Interviewer: What chemical problem does this site on Methanocella arvoryzae phosphoribosyl-ATP pyrophosphatase pose?

Designer: Its helices and loops crowd acidic, basic and aromatic side chains together, so a binder approaching one charge risks meeting its opposite. All structures and binding outcomes here are computed rather than measured.

Interviewer: The target sequence is: MADVLDEVYAVIADRKVNPKEGSYTTSLYNHRKGIDKVLEKIGEESTELIIAAKNGGEKEIVSECADLFFHAMVLLAAKDIPFEKIKEEFERRRK

The starting antibody Fv, numbered sequentially along each chain, is: VH: QVQLVQSGAEVKKPGASVKVSCKASGYTDIYLAIHWVRQAPGQGLEWMGRIALSFPYTKYAPRLQDRVTMTRDTSTSTVYMELSSLRSEDTAVYYCARSHYFMDELPYWGQGTTVTVSS VL: DVVMTQSPLSLPVTLGQPASISCKSSQSLILGGFSGKLNWFQQRPGQSPRRLIYEDSSRASGVPDRFSGSGSGTDFTLKISRVEAEDVGVYYCMQNLLKPLTFGQGTRLEIK

Predicted complex (target, then binder):
Amino acid sequence: MADVLDEVYAVIADRKVNPKEGSYTTSLYNHRKGIDKVLEKIGEESTELIIAAKNGGEKEIVSECADLFFHAMVLLAAKDIPFEKIKEEFERRRK
Amino acid sequence: QVQLVQSGAEVKKPGASVKVSCKASGYTDIYLAIHWVRQAPGQGLEWMGRIALSFPYTKYAPRLQDRVTMTRDTSTSTVYMELSSLRSEDTAVYYCARSHYFMDELPYWGQGTTVTVSS
Amino acid sequence: DVVMTQSPLSLPVTLGQPASISCKSSQSLILGGFSGKLNWFQQRPGQSPRRLIYEDSSRASGVPDRFSGSGSGTDFTLKISRVEAEDVGVYYCMQNLLKPLTFGQGTRLEIK
């Protein structure tokens, strides 16, 4: 049974093979900077999460954390790394 | 094709409030934001804030945060900017501009709404 | 807030001649070794702003190649290689690294 994160990743991965006009995810895959644009966004969202943690409330923290997770998923999809690999790594760590 | 259509000109007295609308069309992504930027007569551009179209997140310029409220109607893809406690200095053209929520580059602008505050 | 400072504020230019507008930020617009957070807008008389340049030097769709953007960090330049009558208006730089988004004061370009 897929949870919401699996569904979000599936849409992200789908945009790689089925580009959609007007889609932000498609624009990241097609960006002139290549993968560096995704890396840039990860840095930016990490900074925004830190700022939200120091100066914001729950709503801001949740929003920035979700933004960071989204771009991390784009990185995984861009590198053809299945989201299941992340789940497997956490399972390995639980023992 | 992206289009931003704003409500018509307003004339207000000091102390009143104004609510300007911006209808966005021609988009298919849930990660869009509408910014508001104003320009007093003969002056430069001042960013007022932004609101996401598909989820309830806003960010306001600190200078205006006590007087500005942005709301949205997702069923009509319309954003509203309300500015309260109007002063003569609030006389300006108010623009809405669209970006991707994660990219504040402002490629598309509405036609502008003139708000005049006079006694 | 990041302060954006443009110079000159008024720029009379002879038709066919080059024009150059400077924009300086109060802090570096580079984050994590990545640039691309400076934008240029043109506002013709009576019109809404129009994006000319994004990501420091990328021309927006439909913008003539006589417009070019350059620079990084804190110092940026917009150049018009040969000014035409339609270029009359006010030019603004804007940073989109940090909120609030901030604009330069504007540079009024006029044909003399």
């Amino acid at each position: 049974m897929a949870d919401v994160l699996d569904e979000v990743y599936a849409v992200i991965a789908d945009r790689k093979v089925n580009p959609k006009e007007g889609s932000y995810t498609t624009s990241l895959y097609n960006h002139r900077k290549g993968i560096d644009k995704v890396l840039e966004k990860i840095g930016e969202e990490s900074t925004e999460l830190i700022i939200a943690a120091k100066n914001g409330g729950e709503k801001e923290i949740v929003s920035e954390c979700a933004d960071l997770f989204f771009h991390a998923m784009v990185l995984l999809a861009a590198k053809d790394i299945p989201f299941e690999k992340i789940k497997e790594e956490f399972e390995r760590r639980r023992k | 094709q992206v289009q931003l259509v704003q409500s018509g000109a307003e004339v207000k007295k000091p102390g009143a409030s104004v609510k300007v609308s911006c209808k966005a069309s021609g988009y298919t992504d849930i990660y869009l934001a509408i910014h508001w930027v104003r320009q007093a007569p003969g002056q430069g551009l001042e960013w007022m804030g932004r609101i996401a179209l598909s989820f309830p997140y806003t960010k306001y310029a600190p200078r205006l945060q006590d007087r500005v409220t942005m709301t949205r109607d997702t069923s009509t893809s319309t954003v509203y900017m309300e500015l309260s406690s109007l002063r003569s200095e609030d006389t300006a053209v108010y623009y809405c501009a669209r970006s991707h929520y994660f990219m504040d580059e402002l490629p598309y602008w509405g036609q502008g709404t003139t708000v005049t505050v006079s006694s | 807030d990041v302060v954006m400072t443009q110079s000159p504020l008024s720029l009379p230019v002879t038709l066919g001649q080059p024009a150059s507008i400077s924009c300086k930020s109060s802090q570096s617009l580079i984050l994590g070794g990545f640039s691309g957070k400076l934008n240029w807008f043109q506002q013709r008389p009576g019109q809404s702003p129009r994006r000319l340049i994004y990501e420091d030097s990328s021309r927006a769709s439909g913008v003539p190649d006589r417009f070019s953007g350059s620079g990084s960090g804190t110092d940026f330049t917009l150049k018009i290689s040969r000014v035409e009558a339609e270029d009359v208006g006010v030019y603004y730089c804007m940073q989109n690294l940090l909120k609030p988004l901030t604009f330069g004061q504007g540079t009024r370009l006029e044909i003399k």

What does light Lys37Phe, in CDR-L1, do?

Designer: It is predicted to impair binding. The lysine forms salt bridges with target Glu40 and Glu44, which phenylalanine cannot make, though no reliable pose emerges to confirm that explanation. The starting design remains the template, the best so far and the basis for substitutions.

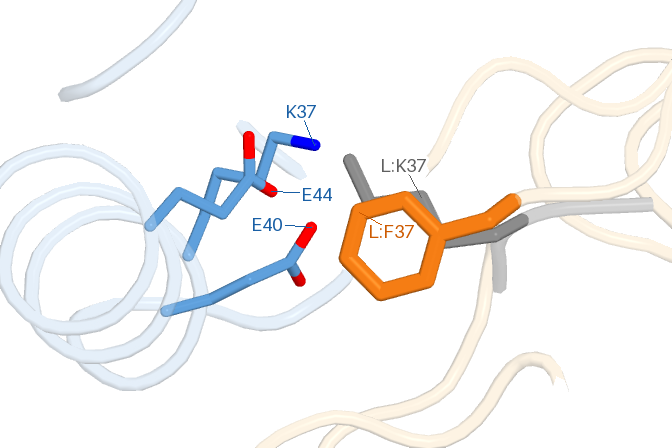
Light Lys37Phe is shown with the old side chain gray, the new one orange, and target Lys37, Glu40 and Glu44 blue. In every panel, a dashed line is a polar contact in that particular model; the text goes by what most predictions agree on, which may be fewer bonds.

Interviewer: And heavy Asp29Thr with light Glu55Tyr?

Designer: Predicted binding is greatly reduced. Heavy Asp29 originally hydrogen-bonds to the target Tyr24 backbone, while light Glu55 pairs with target Arg32 and Lys37. Losing either carboxylate could matter, but the new pose is uncertain.

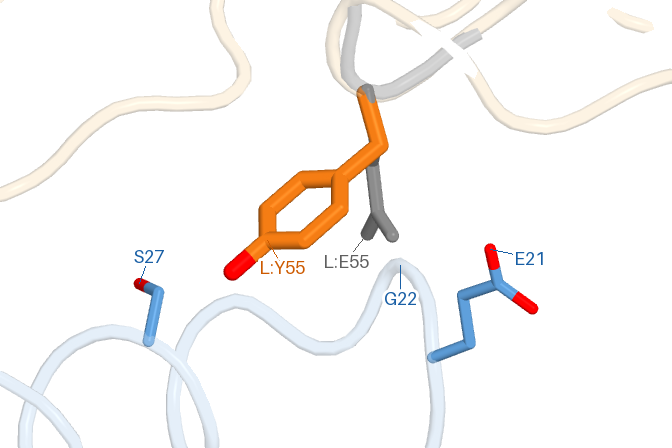
Light Glu55Tyr appears near target Glu21, Gly22 and Ser27, with the old binder superimposed on the new pose.

Interviewer: What about heavy Tyr101Asp with light Lys37Tyr?

Designer: Predicted binding is essentially unchanged, so the template stays. In a different pose, heavy position 101, previously marginal, gains a salt bridge to target Arg32, while light Tyr37 offers a hydrogen bond to target Glu44 instead of salt bridges. Gain and loss may cancel.

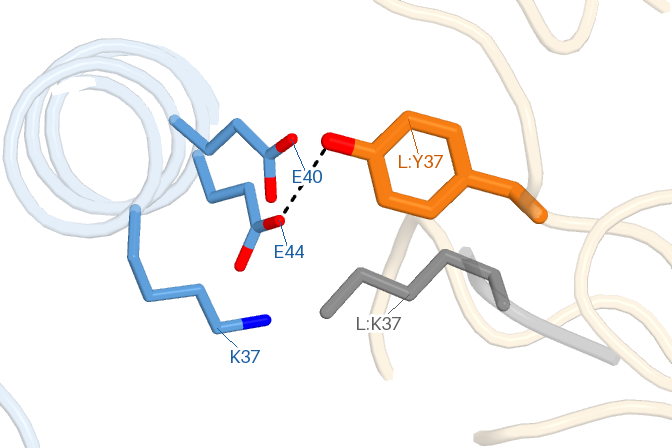
Light Lys37Tyr is shown with target Lys37, Glu40 and Glu44.

Interviewer: How do heavy Met103Asp and light Gly32Asn fare?

Designer: Together they are predicted to improve binding greatly, and this design becomes the template. In CDR-H3, methionine lies against target Tyr24 and Lys37, whereas aspartate bridges target Lys37 and Lys41, plausibly suiting that basic patch despite nearby Glu44. Light Asn32 hydrogen-bonds to the target Gly43 backbone, where glycine has no consistent contact. Neither substitution can take sole credit.

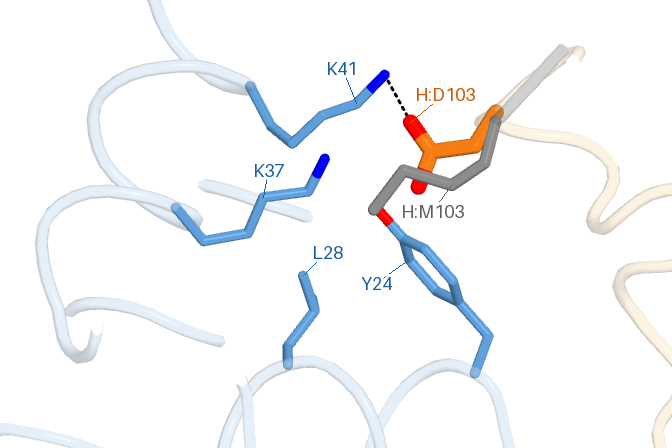
Heavy Met103Asp sits among target Tyr24, Leu28, Lys37 and Lys41.

Interviewer: What happens with light Phe34Asn?

Designer: Predicted binding is reduced. The ring covers Asp36, Leu39 and Glu40 on a target helix, while asparagine reaches only Glu40. Broad nonpolar contact seems useful here, and phenylalanine stays.

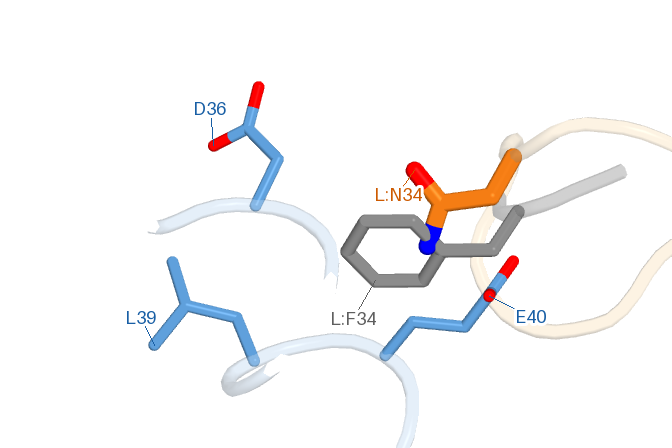
Light Phe34Asn faces target Asp36, Leu39 and Glu40.

Interviewer: And light Lys37Phe on this template?

Designer: Again it is predicted to impair binding. The ring rests against target Glu40, apparently a poor exchange for salt bridges to Glu40 and Glu44. Heavy Asp103 also loses its bridge to target Lys37.

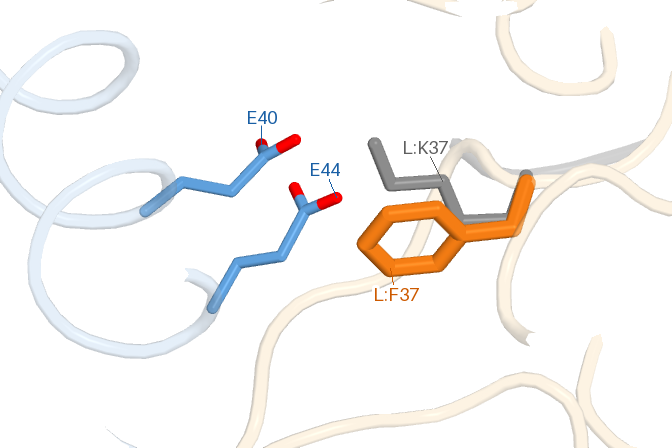
Light Lys37Phe appears beside target Glu40 and Glu44.

Interviewer: What of heavy Thr28Gln with light Lys37Asn?

Designer: The pair is predicted to impair binding. Heavy Gln28 keeps a backbone hydrogen bond to target Lys20 but loses threonine's bond to Glu21. Light Asn37, short and neutral, only grazes target Glu44. Either loss may contribute.

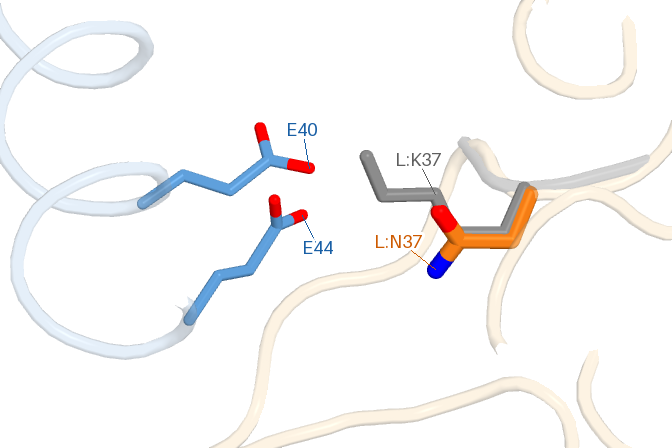
Light Lys37Asn is drawn with target Glu40 and Glu44.

Interviewer: What does heavy His100Phe do in CDR-H3?

Designer: Predicted binding is improved, and the template takes it. Histidine contacts only target Tyr24, while phenylalanine spreads across Gly22, Ser23, Tyr24 and Ser27. The larger, less polar ring probably fits this junction of loop and helix better.

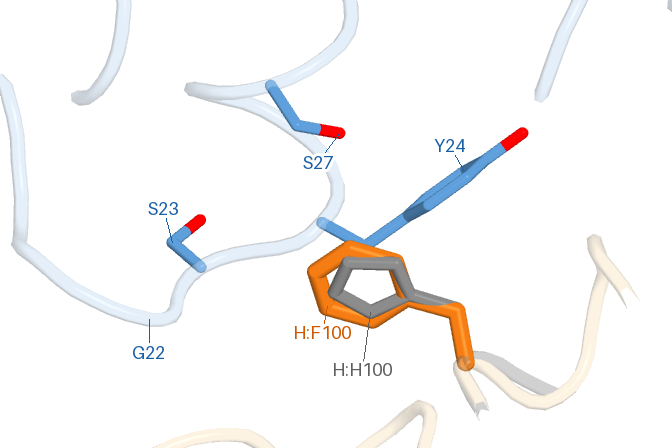
Heavy His100Phe lies by target Gly22, Ser23, Tyr24 and Ser27.

Interviewer: And light Gly36Gln with light Lys37His?

Designer: They leave predicted binding about unchanged and are not kept. Where glycine merely brushes target Lys33, glutamine leans on it and hydrogen-bonds to Arg32. Histidine replaces the salt bridges to target Glu40 and Glu44 with hydrogen bonds, perhaps preserving part of lysine's role.

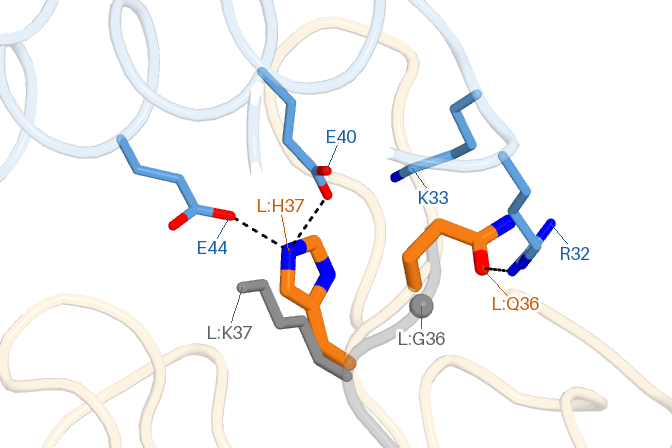
Light Lys37His and Gly36Gln appear with target Arg32, Lys33, Glu40 and Glu44.

Interviewer: How about light Ser58Val, in CDR-L2?

Designer: Predicted binding is effectively unchanged. A hydrogen bond to target Arg32 gives way to packing against it, suggesting that either contact serves. The template keeps serine.

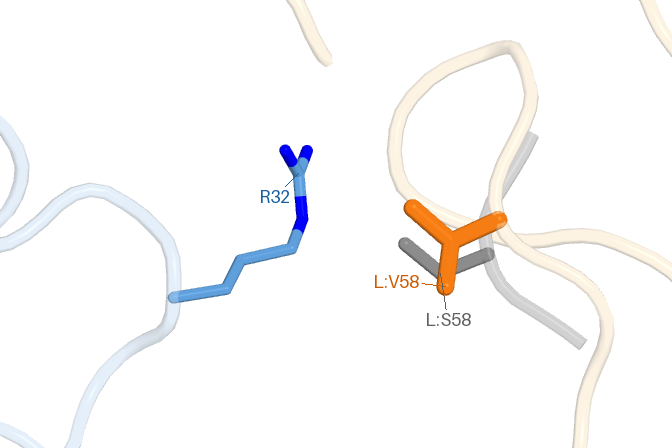
Light Ser58Val is shown beside target Arg32.

Interviewer: And heavy Tyr57Asn, in CDR-H2?

Designer: It is predicted to improve binding slightly and joins the template. Tyrosine rests against target Lys59 and Ser63, whereas asparagine hydrogen-bonds to Ser63. A compact amide may suit this polar spot, although heavy Pro56 loses its backbone bond to target Lys59.

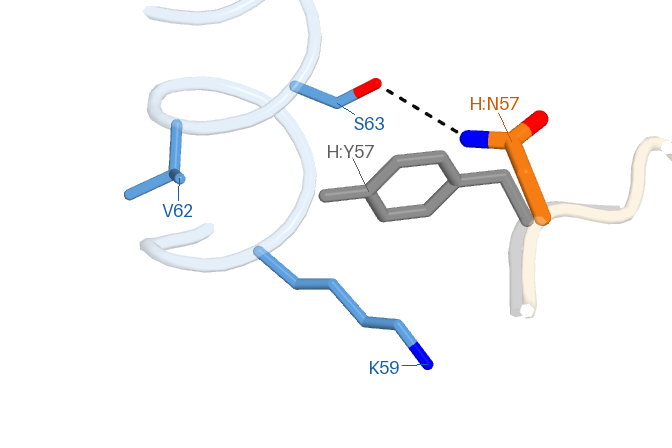
Heavy Tyr57Asn faces target Lys59, Val62 and Ser63.

Interviewer: What about heavy Tyr31Phe with heavy Phe100Tyr?

Designer: For this design, predicted binding is reduced. Heavy Phe31 keeps contact with target Phe70 and adds Tyr24, while heavy Tyr100 retains the ring's packing and hydrogen-bonds to the target Gly22 backbone. Bonds elsewhere come and go, so the contacts offer no clear explanation.

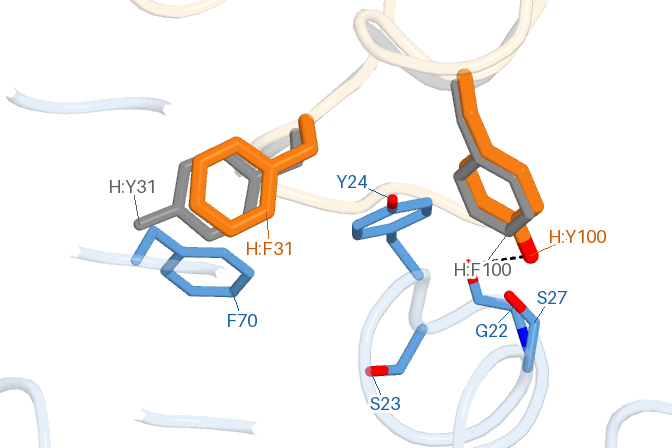
Heavy Phe100Tyr and Tyr31Phe appear with target Gly22, Ser23, Tyr24, Ser27 and Phe70.

Interviewer: And heavy Tyr31Leu with heavy Asn57Tyr?

Designer: They are predicted to impair binding severely. Heavy Tyr57 trades the bond to target Ser63 for its earlier packing. That difference is slight on its own, so suspicion falls on heavy Leu31 in CDR-H1. It still touches target Phe70 and adds Tyr24, but may be a poor stand-in for an aromatic ring.

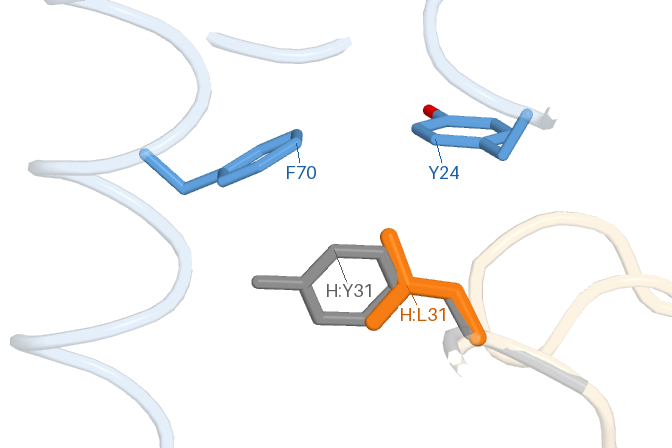
Heavy Tyr31Leu is drawn with target Tyr24 and Phe70.

Interviewer: How does heavy Phe102Gln fare?

Designer: Predicted binding is sharply reduced. Phenylalanine nestles among target Tyr24, Asp67, Phe70 and His71. Glutamine keeps the backbone hydrogen bond to target Lys41 but loses contact with Asp67 and Phe70, suggesting that this largely aromatic patch prefers a ring.

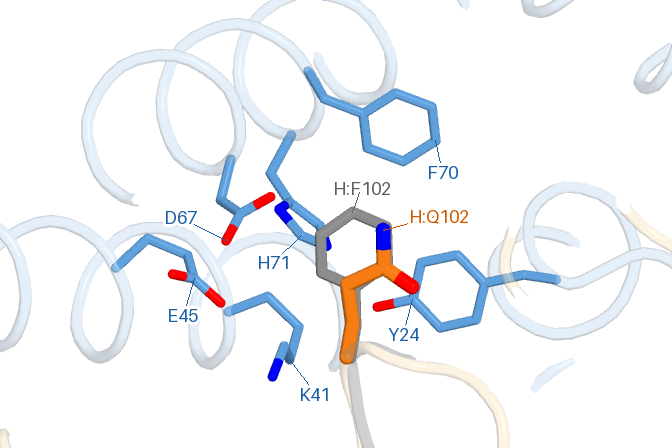
Heavy Phe102Gln sits among target Tyr24, Lys41, Glu45, Asp67, Phe70 and His71.

Interviewer: What about heavy Phe100Tyr with light Lys37Phe?

Designer: This combination is predicted to impair binding. Heavy Tyr100 again adds a bond to the target Gly22 backbone, while light Phe37 touches target Glu40 and Glu44 without balancing their charge. Given its effect alone, the light substitution could account for the decline, leaving tyrosine's effect unresolved.

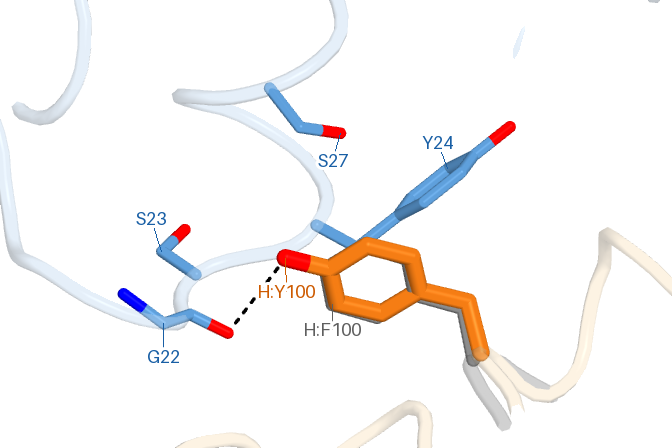
Heavy Phe100Tyr lies by target Gly22, Ser23, Tyr24 and Ser27.

Interviewer: Which design is best overall?

Designer: The template carrying heavy Tyr57Asn, His100Phe and Met103Asp with light Gly32Asn. Its predicted binding is greatly improved over the start, and its interface is modelled with confidence.

Its sequence is: VH: QVQLVQSGAEVKKPGASVKVSCKASGYTDIYLAIHWVRQAPGQGLEWMGRIALSFPNTKYAPRLQDRVTMTRDTSTSTVYMELSSLRSEDTAVYYCARSFYFDDELPYWGQGTTVTVSS VL: DVVMTQSPLSLPVTLGQPASISCKSSQSLILNGFSGKLNWFQQRPGQSPRRLIYEDSSRASGVPDRFSGSGSGTDFTLKISRVEAEDVGVYYCMQNLLKPLTFGQGTRLEIK

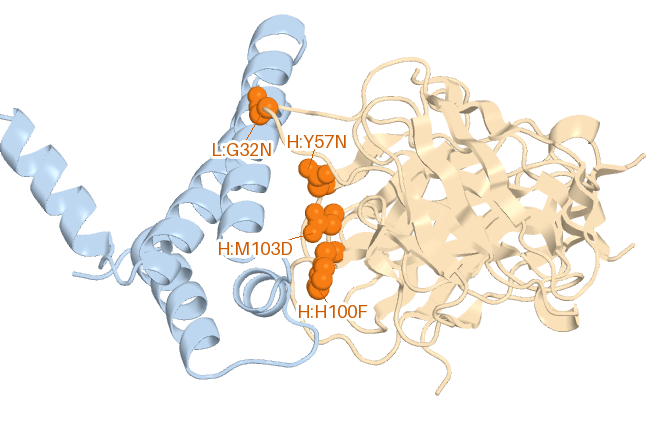
The whole complex shows the target pale blue, the binder pale orange, and side chains that differ from the start as orange spheres.

Interviewer: What does this target want from a binder?

Designer: The predictions favor rings on its packing surfaces and complementary charges on its helices. In CDR-H3, that means heavy Phe100 against target Gly22 to Tyr24 and Ser27, heavy Phe102 in the aromatic patch, and probably heavy Asp103 at target Lys37 and Lys41. Heavy Tyr31 appears worth keeping against target Phe70, and heavy Asn57 has a small edge over tyrosine.

On the light chain, they favor Phe34 against the helix and Lys37 facing target Glu40 and Glu44. Light Asn32 and Glu55 supply polar contacts, though their support comes only from paired substitutions, and light position 58 accepts serine or valine. The predictions discourage replacing heavy Phe102 or light Phe34 with amides, or giving light position 37 a side chain that makes neither salt bridges nor hydrogen bonds to those glutamates.